A binder for this GrpB family protein from Actinomycetes faces a problem of mixed chemistry. The site places aromatic and aliphatic side chains among lysines, arginines and carboxylates, many of them on loops, so covering its nonpolar surface also means finding partners for charged groups that would otherwise be solvated by water.

The target sequence is: MAIELAEYDPSWPEQGARACAELTDAMPGLFLEAEHVGSTSVPGVTAKPVIDIMVSVAGLDEVTAEREAVLERLGYRQQSTGMPGRLFYRRDADAVRLGHNLHIVTAETWDTRNERLFRDHLRAHPETAAEYSALKRHVVREEDDGLAYTKRKTELIQRVVDRERAARGLPLVPVWEE

The starting design is a 74-residue minibinder: GMTPEQRARYRRILASMRMPGLGLLYTFNDPALDEVQDLFFALDDAEKGRSDATPAEVDALLDRLAAAWERVRR

Co-folded model of the target and the binder:
Amino acid sequence: MAIELAEYDPSWPEQGARACAELTDAMPGLFLEAEHVGSTSVPGVTAKPVIDIMVSVAGLDEVTAEREAVLERLGYRQQSTGMPGRLFYRRDADAVRLGHNLHIVTAETWDTRNERLFRDHLRAHPETAAEYSALKRHVVREEDDGLAYTKRKTELIQRVVDRERAARGLPLVPVWEE
Amino acid sequence: GMTPEQRARYRRILASMRMPGLGLLYTFNDPALDEVQDLFFALDDAEKGRSDATPAEVDALLDRLAAAWERVRR
Repeated sequence: MAIELAEYDPSWPEQGARACAELTDAMPGLFLEAEHVGSTSVPGVTAKPVIDIMVSVAGLDEVTAEREAVLERLGYRQQSTGMPGRLFYRRDADAVRLGHNLHIVTAETWDTRNERLFRDHLRAHPETAAEYSALKRHVVREEDDGLAYTKRKTELIQRVVDRERAARGLPLVPVWEE
Repeated sequence: GMTPEQRARYRRILASMRMPGLGLLYTFNDPALDEVQDLFFALDDAEKGRSDATPAEVDALLDRLAAAWERVRR
């Protein structure tokens, strides 16, 4: 049961931008920020072909039943995921577009979101992005040394996040628990 | 749907999955978490009544989730 990784597809940025526009146009004034995040937002990175969108709201309670009904009409349904401090929605893939994950976070946390820090770092450092892609391929293949590659991948993510947070004077946070 | 016993087991596994970086790892579709994420979505659909999974299928998903999470935690 291997996950499906795809090589970077140059059409992914357009899909990300379209999703951001679709969400903001459907609910004017709700989302303060909307960005394409995740592996599909980084040129050259091998990824499961899912478009991750992160949006910010003044408070999670701004996603009222009326606004949730709009999300449902766009194909997004809410999922409980164990991720604190956000709402999460999934839109299934179809014949013409990739699946989408929607992360709704608060505006207060936007500037310090590790998802954005990691994305921006990989965009700026193609050699690190290539290393990340290579580690993902080894983990997916479940070879004899796959656990070692998982640990190296986690250490890479932690190192990048630590570096970017330190550069901004932010407290360090663990990306994985032992 | 889920029986009360299955829901209780599901909730115990969810409680054990609290970690600071989970959002980052999901957002970047970390392959170490991919199976966990898919099982979690399937069980969440069953809990919310969006799935026609049988009680036996829910048990199988719970067994797989518990095992997958144990491998990731190490």

All structures and changes in binding described here are computed, and none has been measured. Each step makes a substitution in the incumbent, the best design so far, and is judged against it.

The first step, L25→F, leaves predicted affinity about the same. Leucine in the binder's second helix rests against target W176, and phenylalanine extends the contact to T154, I157 and V175. Binder P20 and T27 lose contacts, which may offset the added surface, and leucine stays.

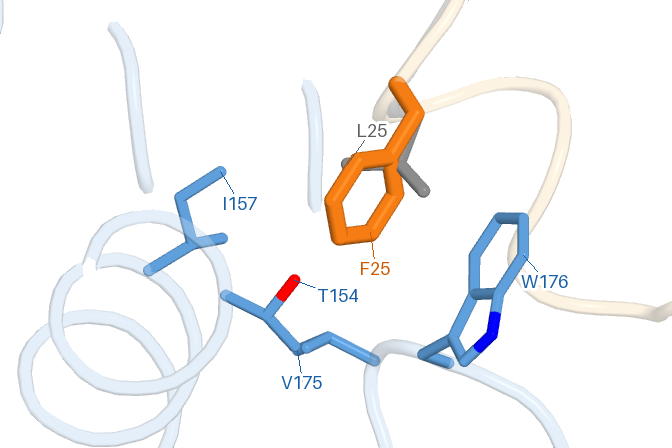
L25→F beside target T154, I157, V175 and W176, with the old side chain gray, the new one orange and target residues blue. Here and below, any dashes link polar atoms that lie close in one sampled model; some don't hold up in repeat predictions, and the text doesn't count them.

D34→E, in the third helix, is also predicted to be neutral and is set aside. Both acids touch target I3 and form a salt bridge with K48, while glutamate additionally reaches M1. The pairing appears to tolerate either chain length.

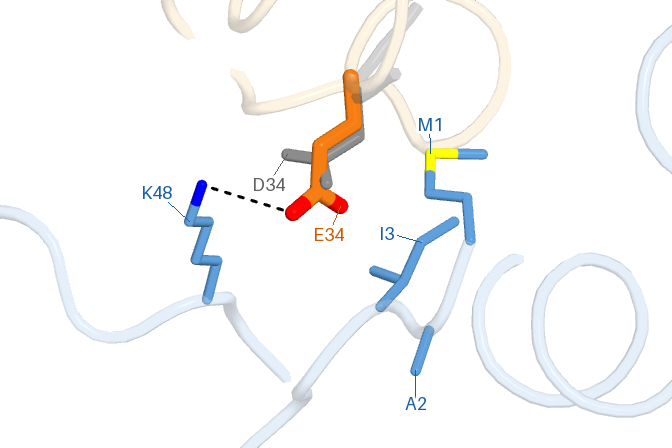
D34→E with target M1, I3 and K48.

The loop substitution P31→Q brings no appreciable predicted change. Proline lies against target K136, V139, V140 and K153; glutamine keeps V140 and picks up I3. Binder L24 gains a backbone hydrogen bond to target E115 as binder F28 loses one to target S39, perhaps an even exchange. The incumbent stands.

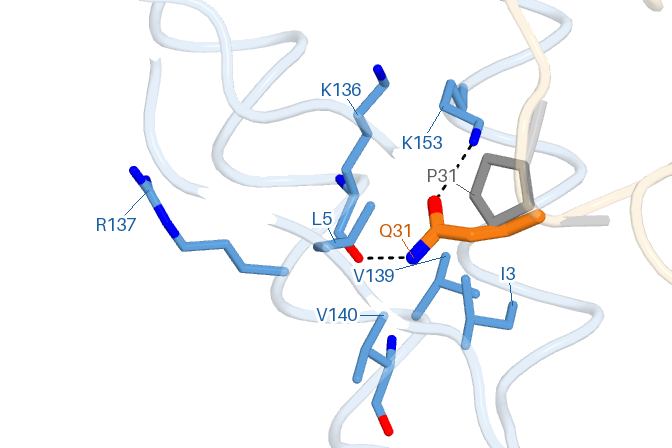
P31→Q with target I3, K136, V139, V140 and K153.

With D44→G, predicted affinity again holds level, and aspartate is retained. Glycine gives up this third-helix position's hydrogen bonds to target Q79 and S80. Binder K48 also releases S80, but binder E47 forms a hydrogen bond to that serine and may compensate.

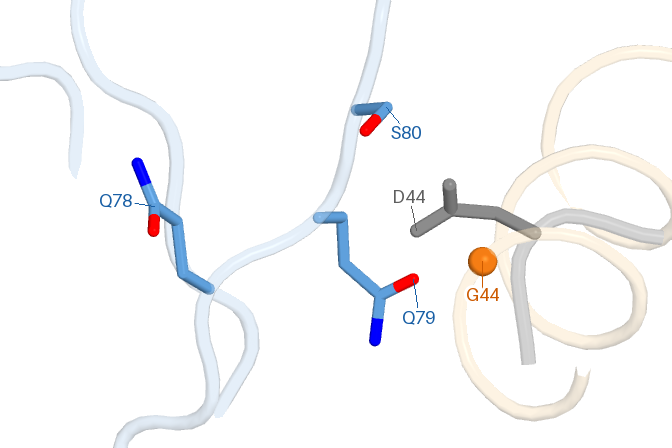
D44→G with target Q78, Q79 and S80.

G21→I is expected neither to help nor to hurt, and is not adopted. The loop glycine only grazes target P174 and V175, whereas isoleucine meets W176 in a shifted pose. Binder L24 joins it there while M19 withdraws, so contact with the tryptophan seems mostly to be redistributed.

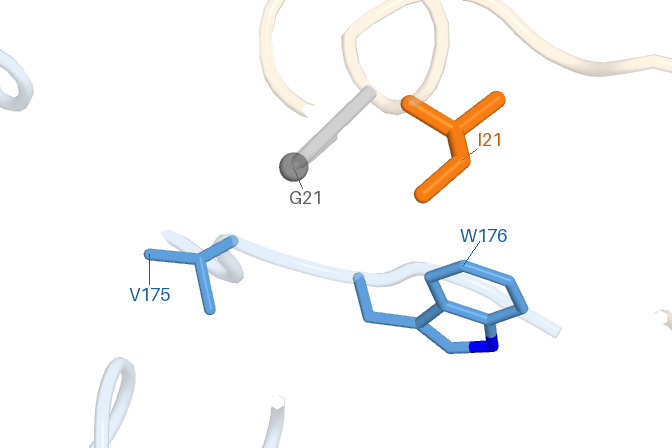
G21→I with target V175 and W176, the old binder superposed on the new pose.

The predicted effect of F41→Y is negligible. In the third helix, phenylalanine contacts target Q79, F88 and R90, and tyrosine retains Q79 and R90 without finding a hydrogen bond to the target for its hydroxyl. The starting design remains the incumbent.

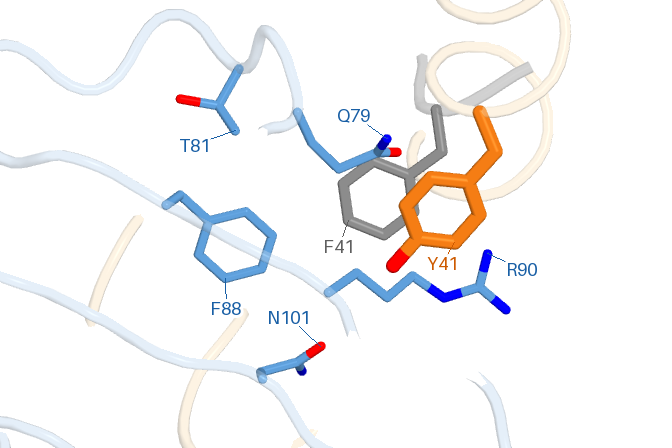
F41→Y with target Q79, F88 and R90.

D44→A gives a predicted loss and is discarded. Like glycine, alanine forfeits the hydrogen bonds to target Q79 and S80, so their removal alone cannot explain the result. Here, however, binder E47 supplies no replacement, and binder D45 also loses its bond to Q79. The cost may come from leaving this polar loop without compensation.

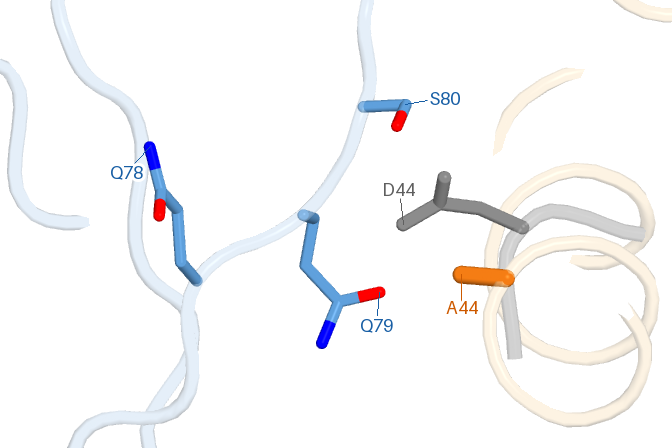
D44→A with target Q78, Q79 and S80.

Predicted affinity is essentially unchanged by F28→W. At the end of the second helix, phenylalanine sits among target G38, S39, E115, F118, R119 and Y132. The larger indole reaches V42 and L122 but leaves E115, and binder L24 loses target F118. The pocket seems to accept extra bulk without rewarding it, and phenylalanine stays.

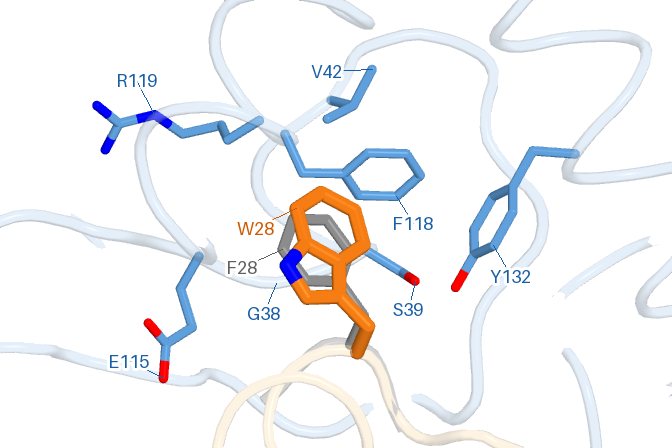
F28→W with target S39, V42, F118, R119 and Y132.

D30→Q makes little predicted difference and is not carried forward. The loop aspartate's salt bridge to target K153 becomes a hydrogen bond, with the glutamine lying against the same lysine. In this pose, a neutral polar partner appears sufficient.

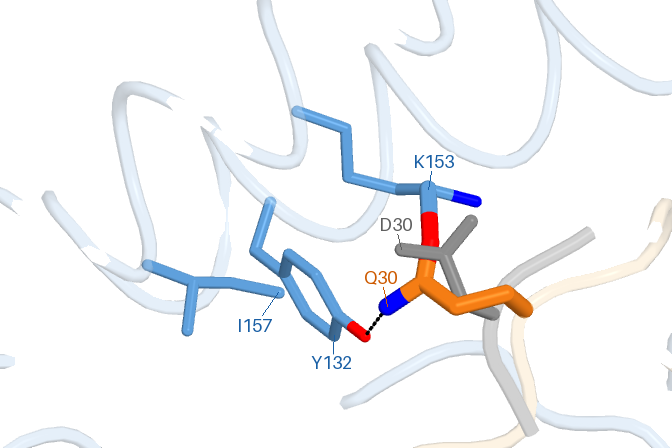
D30→Q with target Y132, K153 and I157.

P31→G yields a predicted gain and becomes the incumbent. Glycine abandons proline's contacts with target K136, V139, V140 and K153 and scarcely meets the target itself. The pose shifts, bringing binder L14, R18 and L22 against target S80, P84 and G82, respectively. Since glutamine also removed proline without benefit, the likely cause is glycine's particular backbone freedom, which could let the loop settle differently.

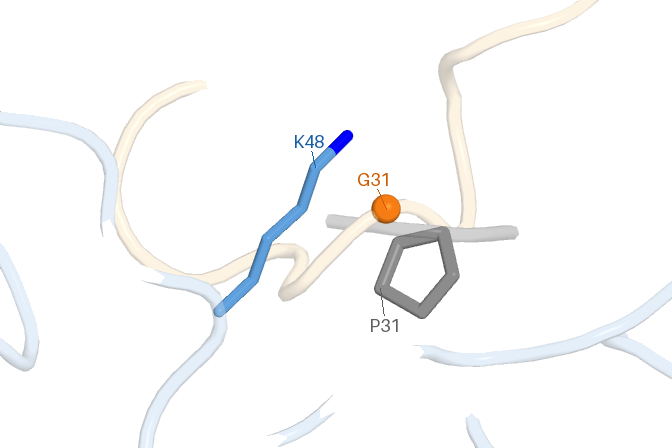
P31→G near target K48, the old binder superposed on the new pose.

On this background, predicted affinity is higher with A32→E, which is kept. Alanine touches target Y149, whereas glutamate forms a salt bridge with K153. Pairing with that lysine plausibly outweighs the hydrogen bonds lost by binder N29 and D30 in the same loop.

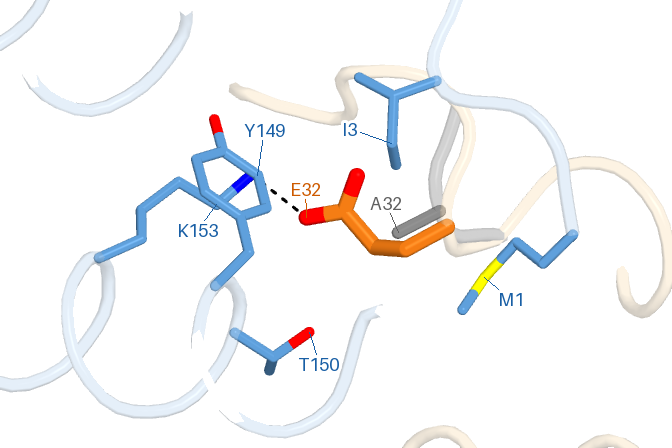
A32→E with target M1, Y149 and K153.

The predicted effect of F41→R is positive, and it joins G31 and E32 in the incumbent. Phenylalanine now lies against target R77, Q79 and R90; arginine remains near R77 and R90 but forms a salt bridge with target D92. That pairing, unavailable to phenylalanine or tyrosine, seems to outweigh the nearby like charges. Binder D30 also regains its hydrogen bond to the backbone of target K48.

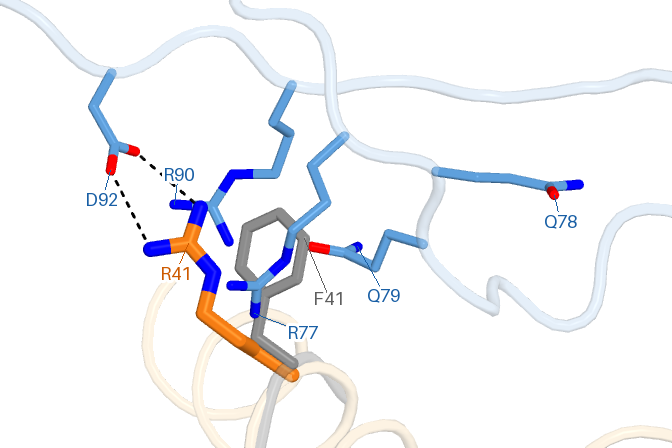
F41→R with target R77, Q79, R90 and D92.

D30→Y produces a large predicted loss and is rejected. In the incumbent, the aspartate forms salt bridges with target K136 and K153 and hydrogen bonds with Y149 and the K48 backbone, while its own backbone pairs with that of target E4. Tyrosine trades this network for simple contact with K136, V139, V140 and K153, probably because a bulky neutral ring cannot stand in for a compact carboxylate. The earlier tolerance of glutamine belonged to a pose without this network.

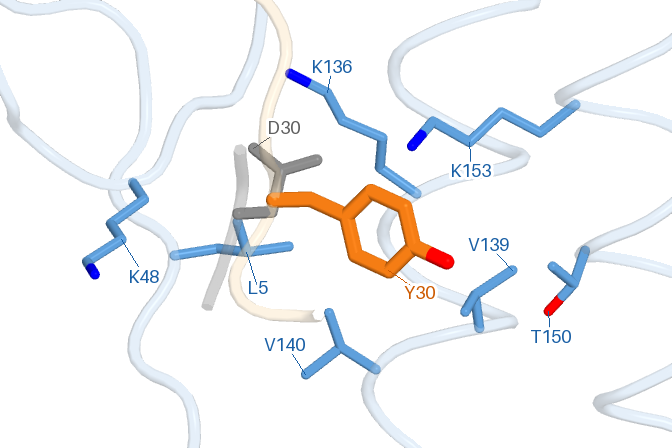
D30→Y with target K48, K136, V139, V140 and K153.

M19→R has no clear predicted effect, so methionine remains. Either loop residue lies against target W176. Arginine loses the contact with target E177 and makes no salt bridge to it, a reminder that opposite charges need suitable geometry to pair.

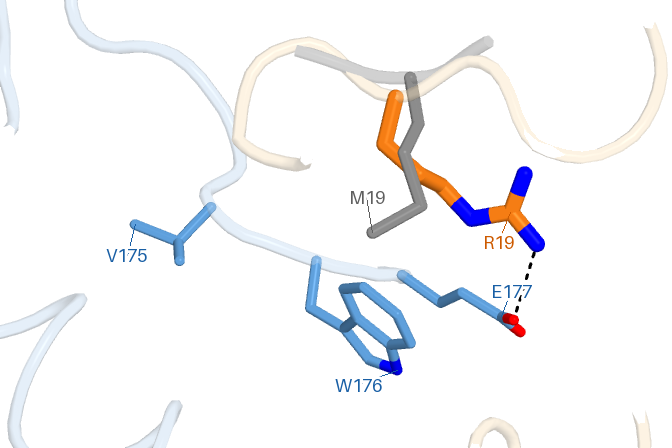
M19→R with target V175, W176 and E177.

R74→V, at the binder's C terminus, is expected to hurt and is dropped. Arginine rests on target L147, which the shorter valine only brushes. The pose shifts, and binder L22 leaves target G82 and M83 while binder Y10, M17 and M19 gain contacts along that loop. These mixed changes do not single out a cause.

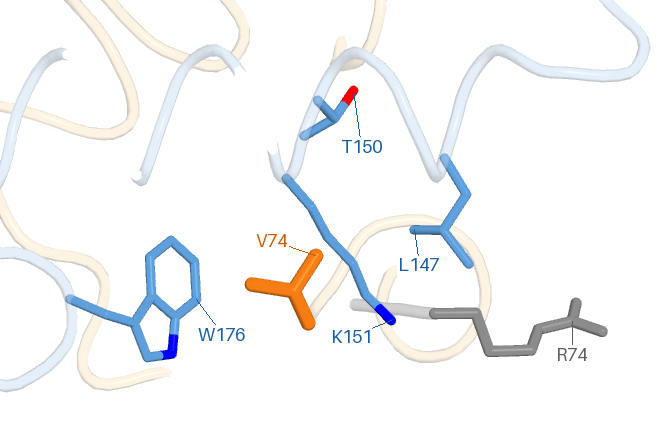
R74→V with target L147, T150, K151 and W176, the old binder superposed on the new pose.

Predicted affinity is far lower with D34→I, and the incumbent is retained. Aspartate pairs with target K48 despite the nearby negative charge of E4, while isoleucine makes no persistent contact. Binder D30 also loses its hydrogen bonds to the backbones of target E4 and K48. Together with the earlier tolerance of glutamate, this suggests that an acid here helps hold the adjoining loop in place.

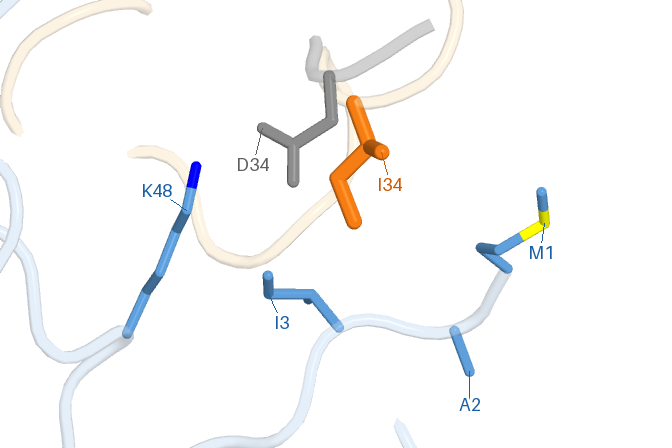
D34→I with target M1, I3 and K48.

For E32→K the predicted effect is negative, and glutamate stays. The acid contacts target M1 and Y149 and pairs with K153, whereas lysine merely skims T150 and W176. Reversing the charge removes the salt bridge and presumably adds repulsion, and binder D30 again loses its backbone bond to target E4.

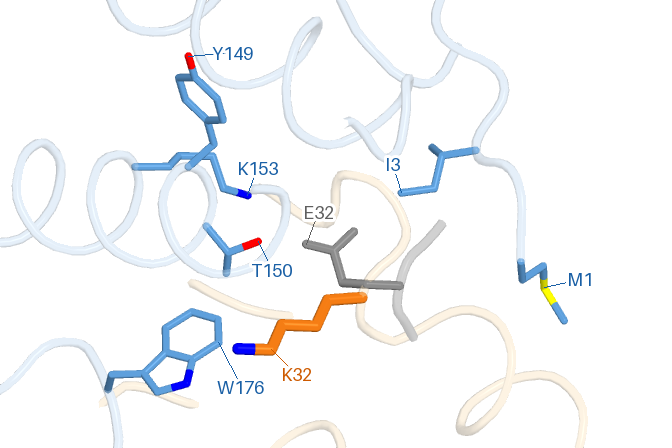
E32→K with target M1, Y149, T150, K153 and W176.

The best design overall is P31→G/A32→E/F41→R, with a large predicted gain over the start and a confidently modelled interface. Its sequence is: GMTPEQRARYRRILASMRMPGLGLLYTFNDGELDEVQDLFRALDDAEKGRSDATPAEVDALLDRLAAAWERVRR

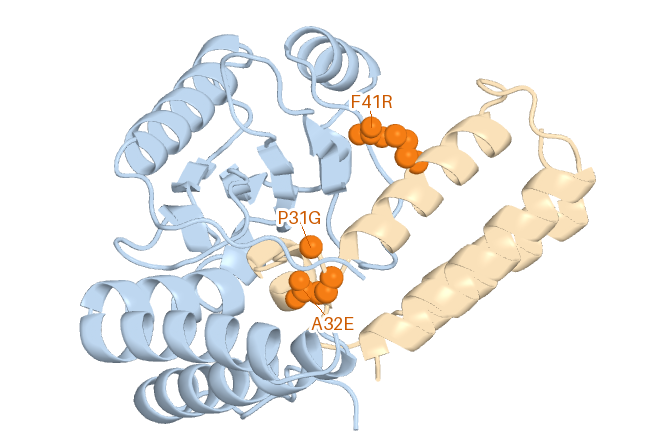
The final complex, with the target pale blue, the binder pale orange and the side chains changed by P31→G/A32→E/F41→R as orange spheres.

The predictions favor a binder that presents an acidic, adaptable segment to the target's lysines. Binder position 30 is best served by a compact aspartate between target K136 and K153, position 31 by glycine, position 32 by glutamate facing K153, and position 34 by an acid facing K48. Further along the third helix, they favor arginine at 41 to reach target D92 and a hydrogen-bonding residue at 44 beside target S80.

Binder L22, L24, L25, Y26 and F28 provide nonpolar contact with target M83, F88, F118, I157 and W176, although larger side chains at 25 and 28 bring no predicted benefit in the starting pose. The changes to avoid, on these predictions, are alanine at 44, valine in place of the terminal arginine, a positive charge at 32 and, above all, bulky uncharged replacements such as tyrosine at 30 or isoleucine at 34.